# Designing a minibinder against Regulator

The target is Regulator, with this sequence: MTDDAIESRLRSNPFFAGLEPEDLPRLASRATWRTVPANGIVFEHGDRAGSFFLLCEGAIVIEVPAISGPSLEVQRLGPGDVLGWSWLIPPYRWSFQARAEGETALIEFDGEAVREECERDPVFGYRVLKRFSSLMSERLEAARLKMMEEWNPPGFA

The starting binder: SLAEEFVEETFEDIKEVALMRGVSRDDLDDAKDEVDEFFESLRRAGVKNEFELAEFTLDFMYNVIKKLLESR

Predicted complex (target, then binder):
């Protein structure tokens, strides 16, 4: 296992690389490493959304409760993925559960502290919010493109 | 809603591809019903964020359409 400074990990991640270099130490200072065992819960439906995460190793399954029967698996996330934006959106509560499929390594950010800093420094706040807004849009478009690319192959005429 | 519109537009795009690959209109109508019911089930489960509604539903849609294409 490689022991990298959190800041170094952020610098190499495409999402965080879109921020200004001085933003990365500020985010890293509000983050810690977290290991979750197989089938461990990262957060539960209804929990206070005080954090967001960068998935470094392993896999996360996103689940929502069903009216009857077991929870529905709705998404899988892998290394490099950012998890969680409910820390930015009132009422700051998770609408789903996140569970580690296998042993998983995360960087957990203190979302409350980051949000407070965004309020104190609106230029930093604008950059963070802009980046998170872009991530949401990028992930949604990527999901759409995945289907188009897989099933509308190039087949050149 | 915006999520609902995005899901519907995406389904229409994928429907054309699936039709060209031989999936029947009846099967695609059934798939649309499944996708719509999944979307509503997320809302009933308390998912309120439009982005989450759209993204989770597109992932479900992928699996539904993949199954139809693999069956033919």
């Amino acid at each position: 296992m490689t022991d990298d400074a959190i800041e170094s990990r952020l610098r190499s991640n495409p999402f965080f690389a879109g921020l200004e270099p001085e933003d990365l130490p500020r985010l890293a200072s509000r983050a810690t490493w977290r290991t979750v065992p197989a089938n461990g819960i990262v957060f539960e439906h209804g929990d206070r959304a005080g954090s967001f995460f960068l998935l470094c190793e392993g896999a996360i399954v996103i689940e929502v409760p069903a009216i009857s029967g077991p929870s529905l698996e709705v998404q899988r996330l892998g290394p490099g993925d950012v998890l969680g934006w409910s820390w930015l959106i009132p009422p700051y509560r998770w609408s789903f559960q996140a569970r580690a499929e296998g042993e998983t390594a995360l960087i957990e950010f203190d979302g409350e502290a980051v949000r407070e800093e965004c309020e104190r420094d609106p230029v930093f706040g604008y950059r963070v919010l802009k980046r998170f807004s872009s991530l949401m849009s990028e992930r949604l478009e990527a999901a759409r493109l995945k289907m188009m690319e897989e099933w509308n192959p190039p087949g050149f005429a | 809603s915006l999520a609902e519109e995005f899901v519907e537009e995406t389904f229409e795009d994928i429907k054309e591809v699936a039709l060209m690959r031989g999936v029947s209109r009846d099967d695609l109508d059934d798939a649309k019903d499944e996708v719509d019911e999944f979307f509503e089930s997320l809302r009933r489960a308390g998912v309120k964020n439009e982005f989450e509604l759209a993204e989770f539903t597109l992932d479900f849609m992928y699996n539904v359409i993949k199954k139809l294409l693999e069956s033919r």

All structures and changes in binding described here are computational predictions, not measurements.

## Asparagine at 21, aspartate at 44, arginine at 47

The binder gets asparagine in place of Arg21, aspartate in place of Arg44 and arginine in place of Val47. On the target, Arg21 hydrogen-bonds to the Trp151 backbone, Arg44 leans on Ile67, and Val47 grazes Val64 and Ser95.

Predicted binding is much weaker. No reliable complex emerges, so the loss cannot be traced to any one replacement.

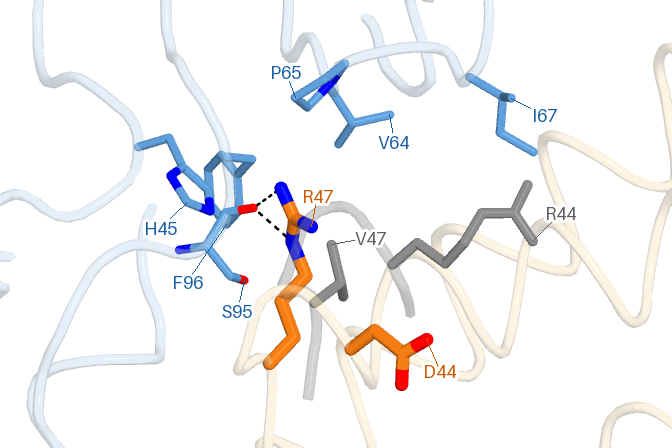
Arginine in place of Val47 and aspartate in place of Arg44 near His45, Val64, Ile67 and Ser95, with old side chains gray, new ones orange and target residues blue. In every panel, a dashed line is a polar contact in that particular model; the text goes by what most predictions agree on, which may be fewer bonds.

## Isoleucine at 6, lysine at 38, phenylalanine at 62

This variant has isoleucine in place of Phe6, lysine in place of Phe38 and phenylalanine in place of Tyr62, one in each binder helix. Phe6 touches the target's Leu140 and Arg144, and Phe38 its Val74. Tyr62 lies against target Lys146, Met147, Glu150 and Trp151, hydrogen-bonding to Glu150.

The calculation strongly disfavors the combination and cannot place the binder with confidence. Losing two aromatic rings and a hydroxyl could all contribute.

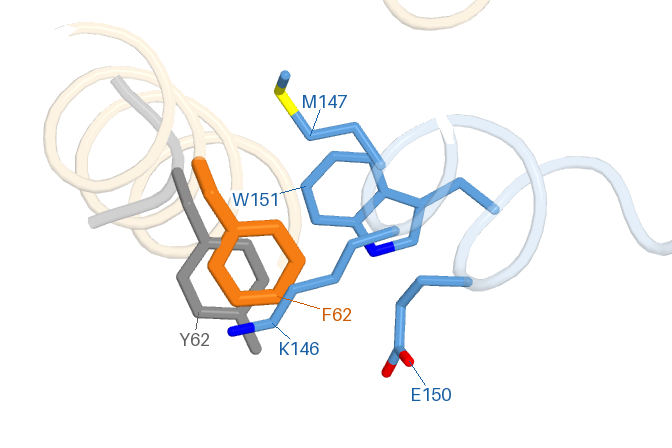
Phenylalanine in place of Tyr62, beside target Lys146, Met147, Glu150 and Trp151.

## Alanine at 10, glutamate at 51

Here the binder has alanine in place of Thr10, which touches the target's Arg144, and glutamate in place of Phe51, which rests on its Met136 and Leu140.

The pair is predicted to be very damaging, leaving no dependable pose. A charge against that greasy patch is a plausible cause, though this variant cannot separate the replacements.

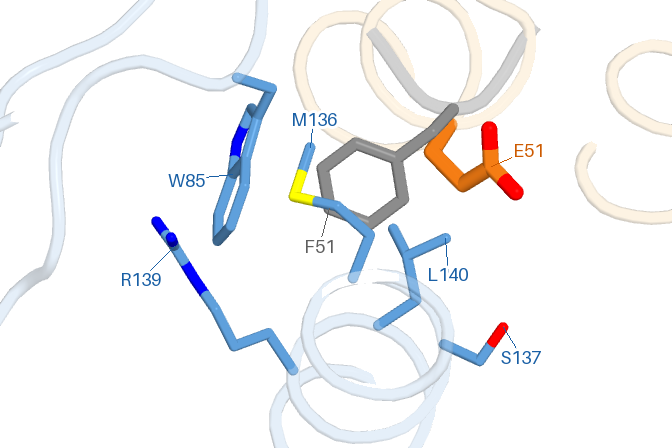
Glutamate in place of Phe51, near target Trp85, Met136 and Leu140.

## Aspartate at 47

The only replacement is aspartate in place of Val47, the binder loop residue that brushes the target's Val64 and Ser95.

Predicted binding is stronger, and this becomes the running best. Asp47 hydrogen-bonds to target His45 and touches Ser95, while neighboring binder Lys48 gains a hydrogen bond to the Ser95 backbone. That apparently outweighs losing the bond from binder Ala45 to His45. A small polar side chain probably suits this polar edge better than valine.

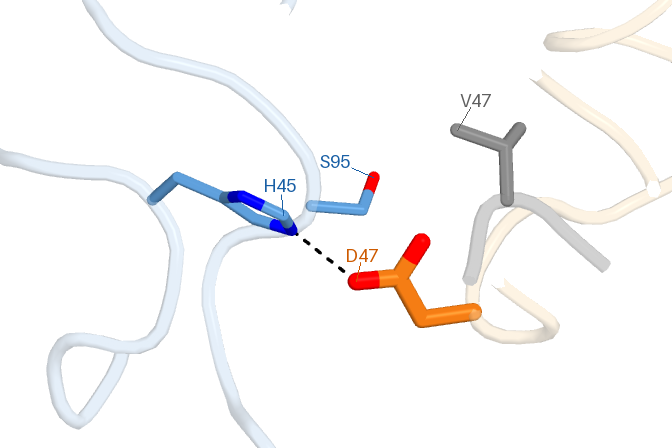
Aspartate in place of Val47 beside target His45 and Ser95, with the old binder laid onto the new pose.

## Arginine at 41, glutamate at 51

Next come arginine in place of Ser41, which touches the target's Ile67, and glutamate in place of Phe51, now against its Met136 and Ser137.

Together they are heavily disfavored by the calculation. Arg41 makes only glancing contact. Glu51 keeps Met136 and hydrogen-bonds to Ser137, but the binder's loop loses its bonds to His45 and Ser95. The new hydrogen bond seems poor compensation.

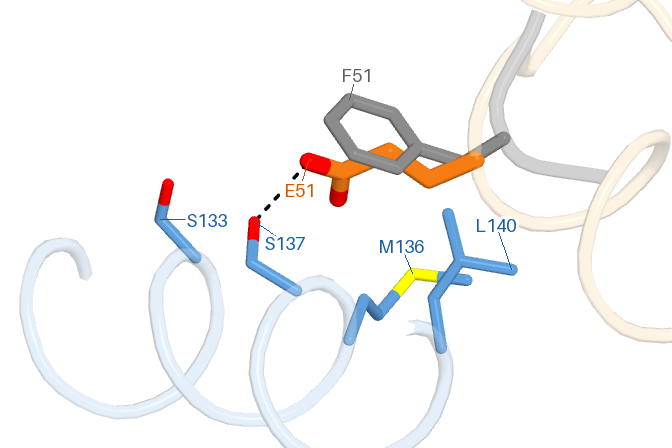
Glutamate in place of Phe51, with target Met136, Ser137 and Leu140.

## Phenylalanine at 49, arginine at 62

The binder takes phenylalanine in place of Asn49, a loop residue skimming the target's Trp85, Ile89 and Met136. It also takes arginine in place of Tyr62, the hydrogen-bond partner of target Glu150.

Predicted binding is far weaker. Without a trustworthy pose, there are no contacts to explain why.

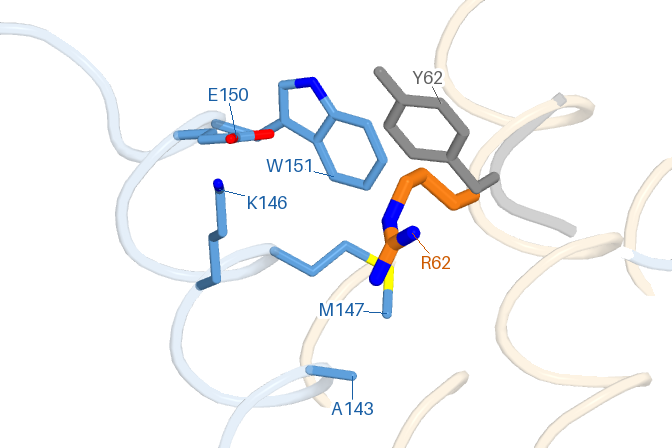
Arginine in place of Tyr62, near target Lys146, Met147, Glu150 and Trp151.

## Glutamate at 51

This time glutamate in place of Phe51 stands alone, removing the binder ring that meets the target's Met136 and Ser137.

It is predicted to be severely damaging, with no credible complex. This replacement therefore suffices for a large loss, probably because a carboxylate is costly to shield from water and cannot cover methionine as a ring does.

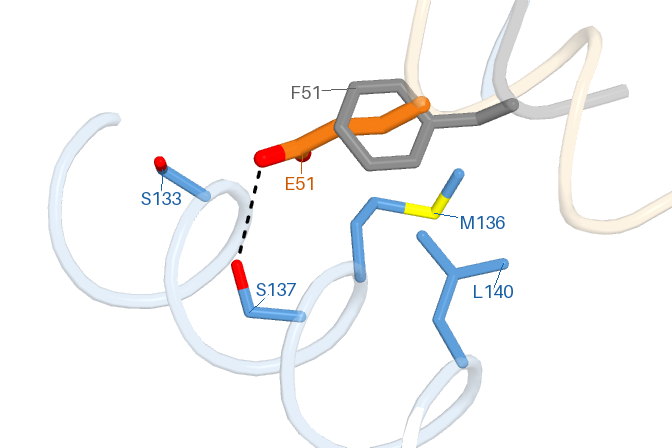
Glutamate in place of Phe51, facing target Ser133, Met136, Ser137 and Leu140.

## Arginine at 41, phenylalanine at 49

This variant pairs arginine in place of Ser41 with phenylalanine in place of Asn49. The serine touches the target's Ile67, and the asparagine lightly meets its Trp85, Ile89 and Met136.

The calculation disfavors it. Phe49 settles against Ile89 and Met136, but Arg41 only grazes target Leu72, and binder Asp47 lets go of His45 and Ser95. The new packing may come at the loop's expense.

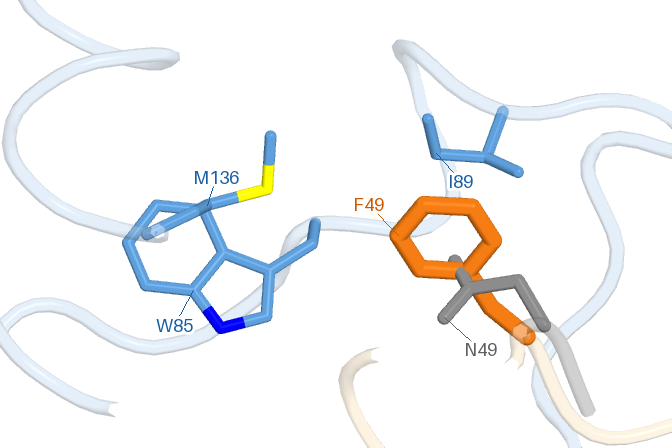
Phenylalanine in place of Asn49, beside target Trp85, Ile89 and Met136.

## Leucine at 20, histidine at 58

The replacements are leucine in place of Met20, which touches the target's Pro154, and histidine in place of Leu58, which sits in the binder's third helix against target Ala143, Arg144 and Met147.

Predicted binding is much weaker, and the binder finds no convincing position. A polar ring at so central a site is the likelier culprit, but neither replacement is tested alone.

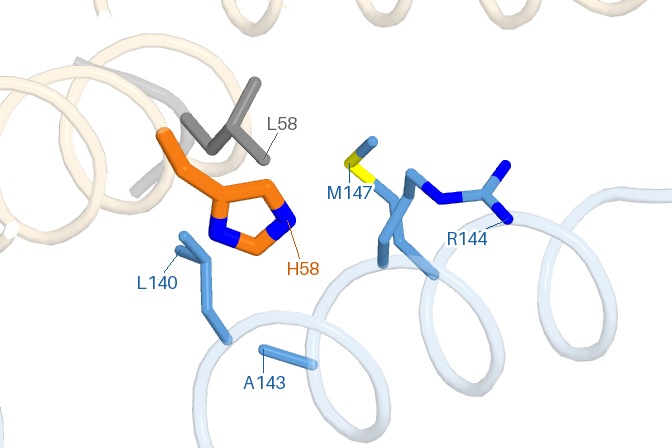
Histidine in place of Leu58, among target Leu140, Ala143, Arg144 and Met147.

## Phenylalanine at 49

Now phenylalanine in place of Asn49 comes by itself, where the binder only brushes the target's Trp85, Ile89 and Met136.

The replacement is predicted to be very damaging. The ring does nestle against those residues, but binder Asp47 again loses His45 and Ser95, and Phe38 leaves target Val64. The bulk may disturb how the loop sits. The contacts do not explain why the loss is smaller when Arg41 accompanies it.

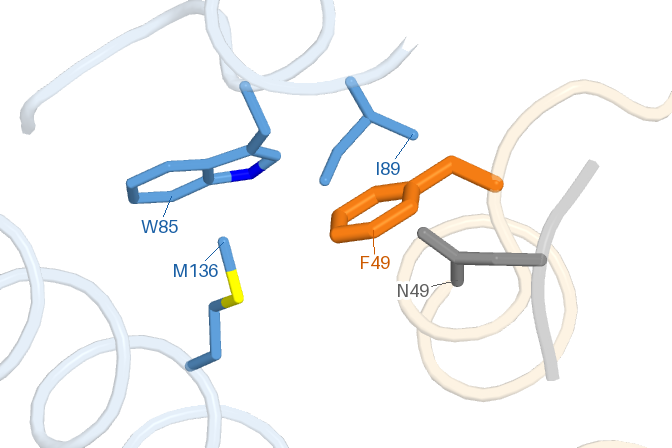
Phenylalanine in place of Asn49, against target Trp85, Ile89 and Met136.

## Phenylalanine at 2, glycine at 17, leucine at 23

The binder receives phenylalanine in place of Leu2, glycine in place of Val17 and leucine in place of Val23. Only Val17, in the first helix, has a steady target contact, with Pro153.

The set is favored by the calculation and becomes the running best. Phe2 reaches target Leu140, Gly17 skims Trp151 through Pro153, and Leu23 has no lasting contact. Binder Arg21 gains a hydrogen bond to the target's Glu150 backbone, while Asp47 loses its bond to His45, so that bond appears dispensable. Extra cover for Leu140 or room near Trp151 could explain the gain, but the credit is shared.

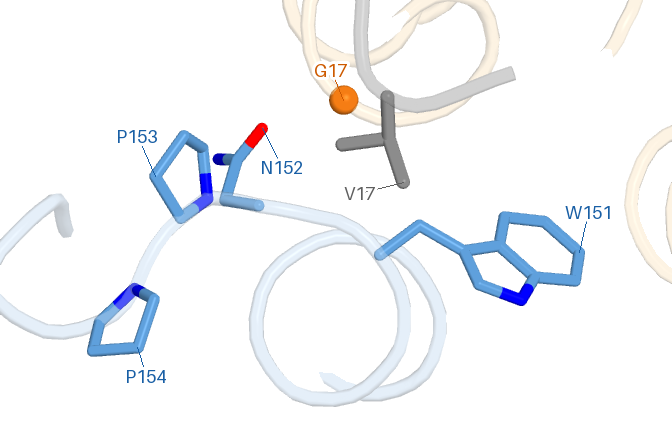
Glycine in place of Val17, next to target Trp151, Asn152 and Pro153.

## Glutamate at 51, isoleucine at 59

This variant carries glutamate in place of Phe51, which covers the target's Met136, Ser137 and Leu140, and isoleucine in place of Asp59, which hydrogen-bonds to its Gln75.

Predicted binding is weaker. Glu51 retains only Met136, while Ile59 touches target Val74 and Gln75. Lost hydrophobic cover at position 51 would fit the earlier glutamate variants, although this drop is smaller.

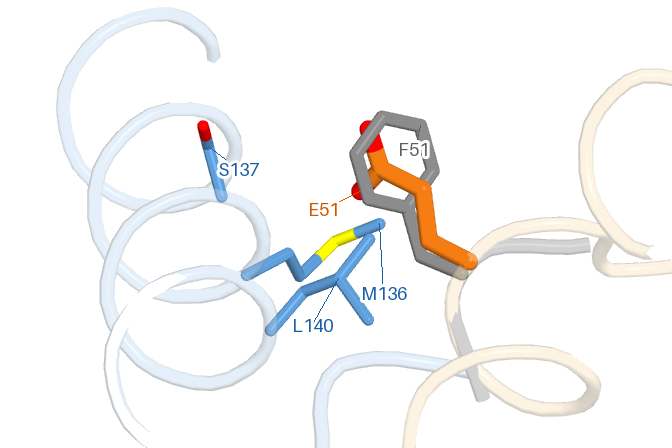
Glutamate in place of Phe51, alongside target Met136, Ser137 and Leu140.

## Leucine at 18, lysine at 20

The binder's first helix gets leucine in place of Ala18, which scarcely reaches the target's Trp151, and lysine in place of Met20, which rests on its Pro153.

The pair is predicted to be advantageous and joins the running best. Leu18 lies against Trp151, and Lys20 hydrogen-bonds to the backbone of Ala157, the target's last residue. Binder Ile14 regains target Met148, and Asp47 its bond to His45. Both fuller packing around the tryptophan and the new polar link may help.

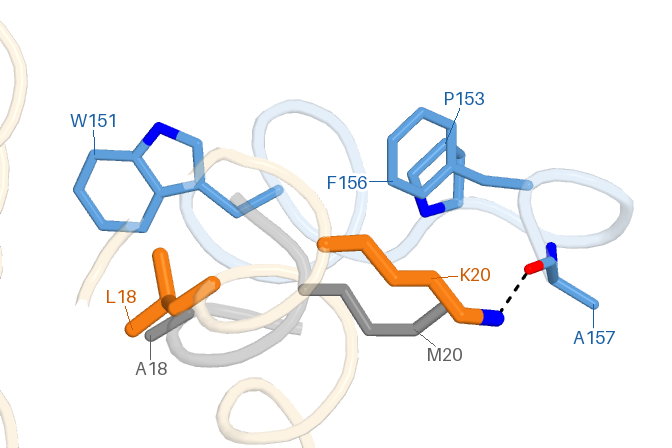
Lysine in place of Met20 and leucine in place of Ala18, with target Trp151, Pro153 and Ala157.

## Arginine at 62

The single replacement is arginine in place of Tyr62, whose ring lies along the target's Lys146, Met147 and Trp151 while its hydroxyl bonds to Glu150.

Predicted binding is weaker. Arg62 keeps those neighbors and forms a salt bridge with Glu150, but brings positive charge close to Lys146. Tyrosine probably fits better because it offers a flat surface and a hydrogen bond without that repulsion.

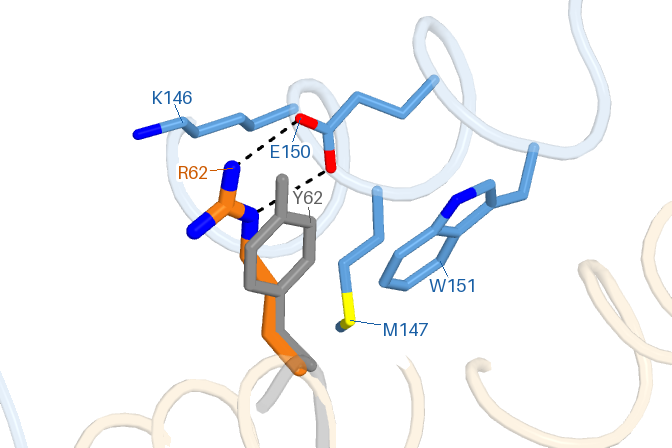
Arginine in place of Tyr62, with target Lys146, Met147, Glu150 and Trp151.

## Phenylalanine at 49, isoleucine at 59, arginine at 62

This binder combines phenylalanine in place of Asn49, isoleucine in place of Asp59 and arginine in place of Tyr62. On the target, Asn49 grazes the patch around Ile89, Asp59 bonds to Gln75, and Tyr62 bonds to Glu150.

The combination is disfavored by the calculation. Phe49 meets target Ile89 and Met136 as binder Asp47 loses its contacts, Ile59 touches Gln75, and Arg62 again sits near Lys146. Phe49 and Arg62 each hurt alone, so both probably contribute.

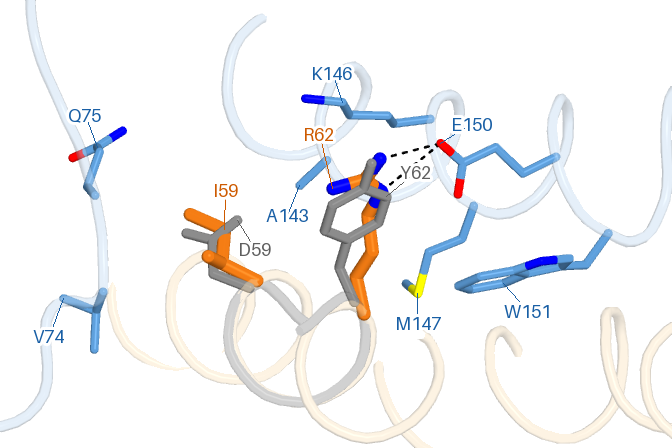
Arginine in place of Tyr62 and isoleucine in place of Asp59, near target Val74, Gln75, Lys146 and Glu150.

## Isoleucine at 59

Here isoleucine in place of Asp59 is the sole change, removing a hydrogen bond from the binder's third helix to the target's Gln75.

It is predicted to be tolerated, with binding about level, and the running best keeps aspartate. Ile59 touches target Val74 instead, perhaps an even trade of polar for hydrophobic contact. This suggests the other replacements drive the losses in earlier variants containing Ile59.

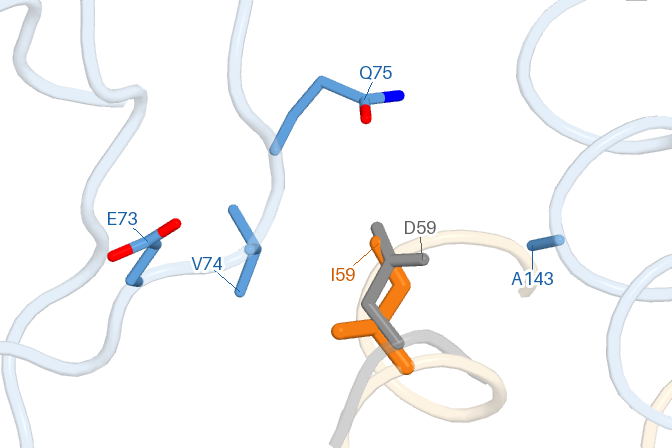
Isoleucine in place of Asp59, beside target Val74 and Gln75.

## Asparagine at 8, arginine at 62

The binder has asparagine in place of Glu8, which has no regular target contact, and arginine in place of Tyr62, which spans target Lys146, Met147, Glu150 and Trp151.

Predicted binding is weaker. Asn8 also stays clear of the target, and Arg62 repeats its salt bridge to Glu150 and its close approach to Lys146. The arginine is likely enough to account for the result.

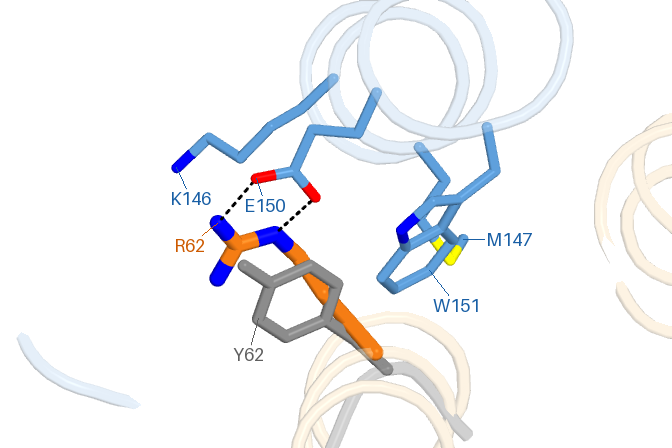
Arginine in place of Tyr62, amid target Lys146, Met147, Glu150 and Trp151.

## Threonine at 18

This variant puts threonine in place of Leu18, the first-helix binder residue lying against the target's Trp151.

The calculation strongly disfavors it. Thr18 still touches Trp151, but the binder moves on the target: Arg21 loses its bond to the Trp151 backbone, Thr10 leaves Arg144, and Phe38 leaves Leu72. Threonine is shorter, more polar and less comfortable in a helix, so it may brace this end poorly.

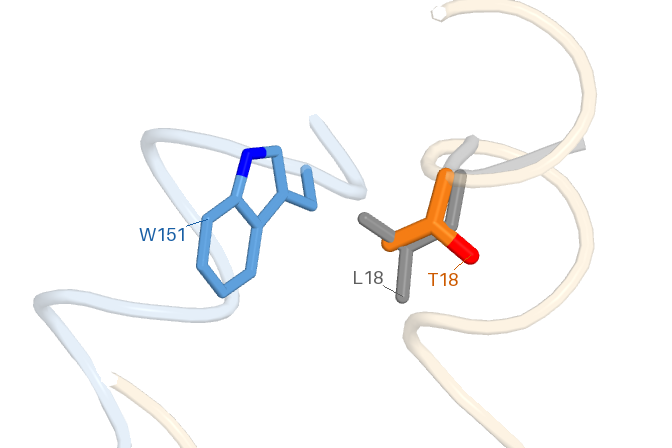
Threonine in place of Leu18 at target Trp151, with the old binder laid onto the new pose.

## What the target wants from a binder

The best design overall carries Phe2, Gly17, Leu18, Lys20, Leu23 and Asp47. Its predicted binding is far stronger than the starting binder's, and its interface is modelled with confidence.

Its sequence: SFAEEFVEETFEDIKEGLLKRGLSRDDLDDAKDEVDEFFESLRRAGDKNEFELAEFTLDFMYNVIKKLLESR

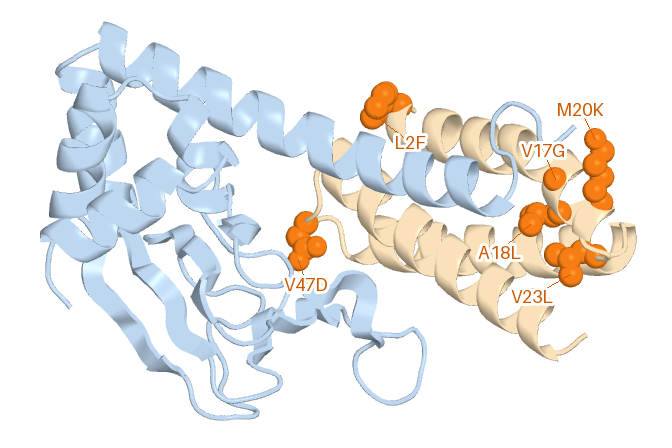
The whole final complex, with the target pale blue, the binder pale orange and side chains that differ from the start as orange spheres.

The predictions favor hydrophobic cover along the target helix from Met136 to Trp151. Binder Phe2, Phe6 and Phe51 gather around Leu140, Leu58 and Met61 meet Met147, and Ile14, Leu18, Tyr62, Ile65 and Leu69 surround Trp151. Binder Phe38, Leu42, Phe56 and Phe60 cover the target strands around Val64 and Leu72. Single replacements support phenylalanine at 51, leucine at 18 and tyrosine at 62, while the other roles rest on modelled contacts or combined replacements.

Around the edges, the predictions favor polar partners, most clearly binder Asp47 beside target His45 and Ser95. Binder Lys20 and Arg21 bond to the backbone near the target's end, and Asp13 pairs with target Arg144. Binder position 59 accepts either aspartate or isoleucine.

The calculation argues against a negative charge at binder position 51, a bulky ring at 49, arginine at 62 and threonine at 18, even where these keep a contact or add a new one.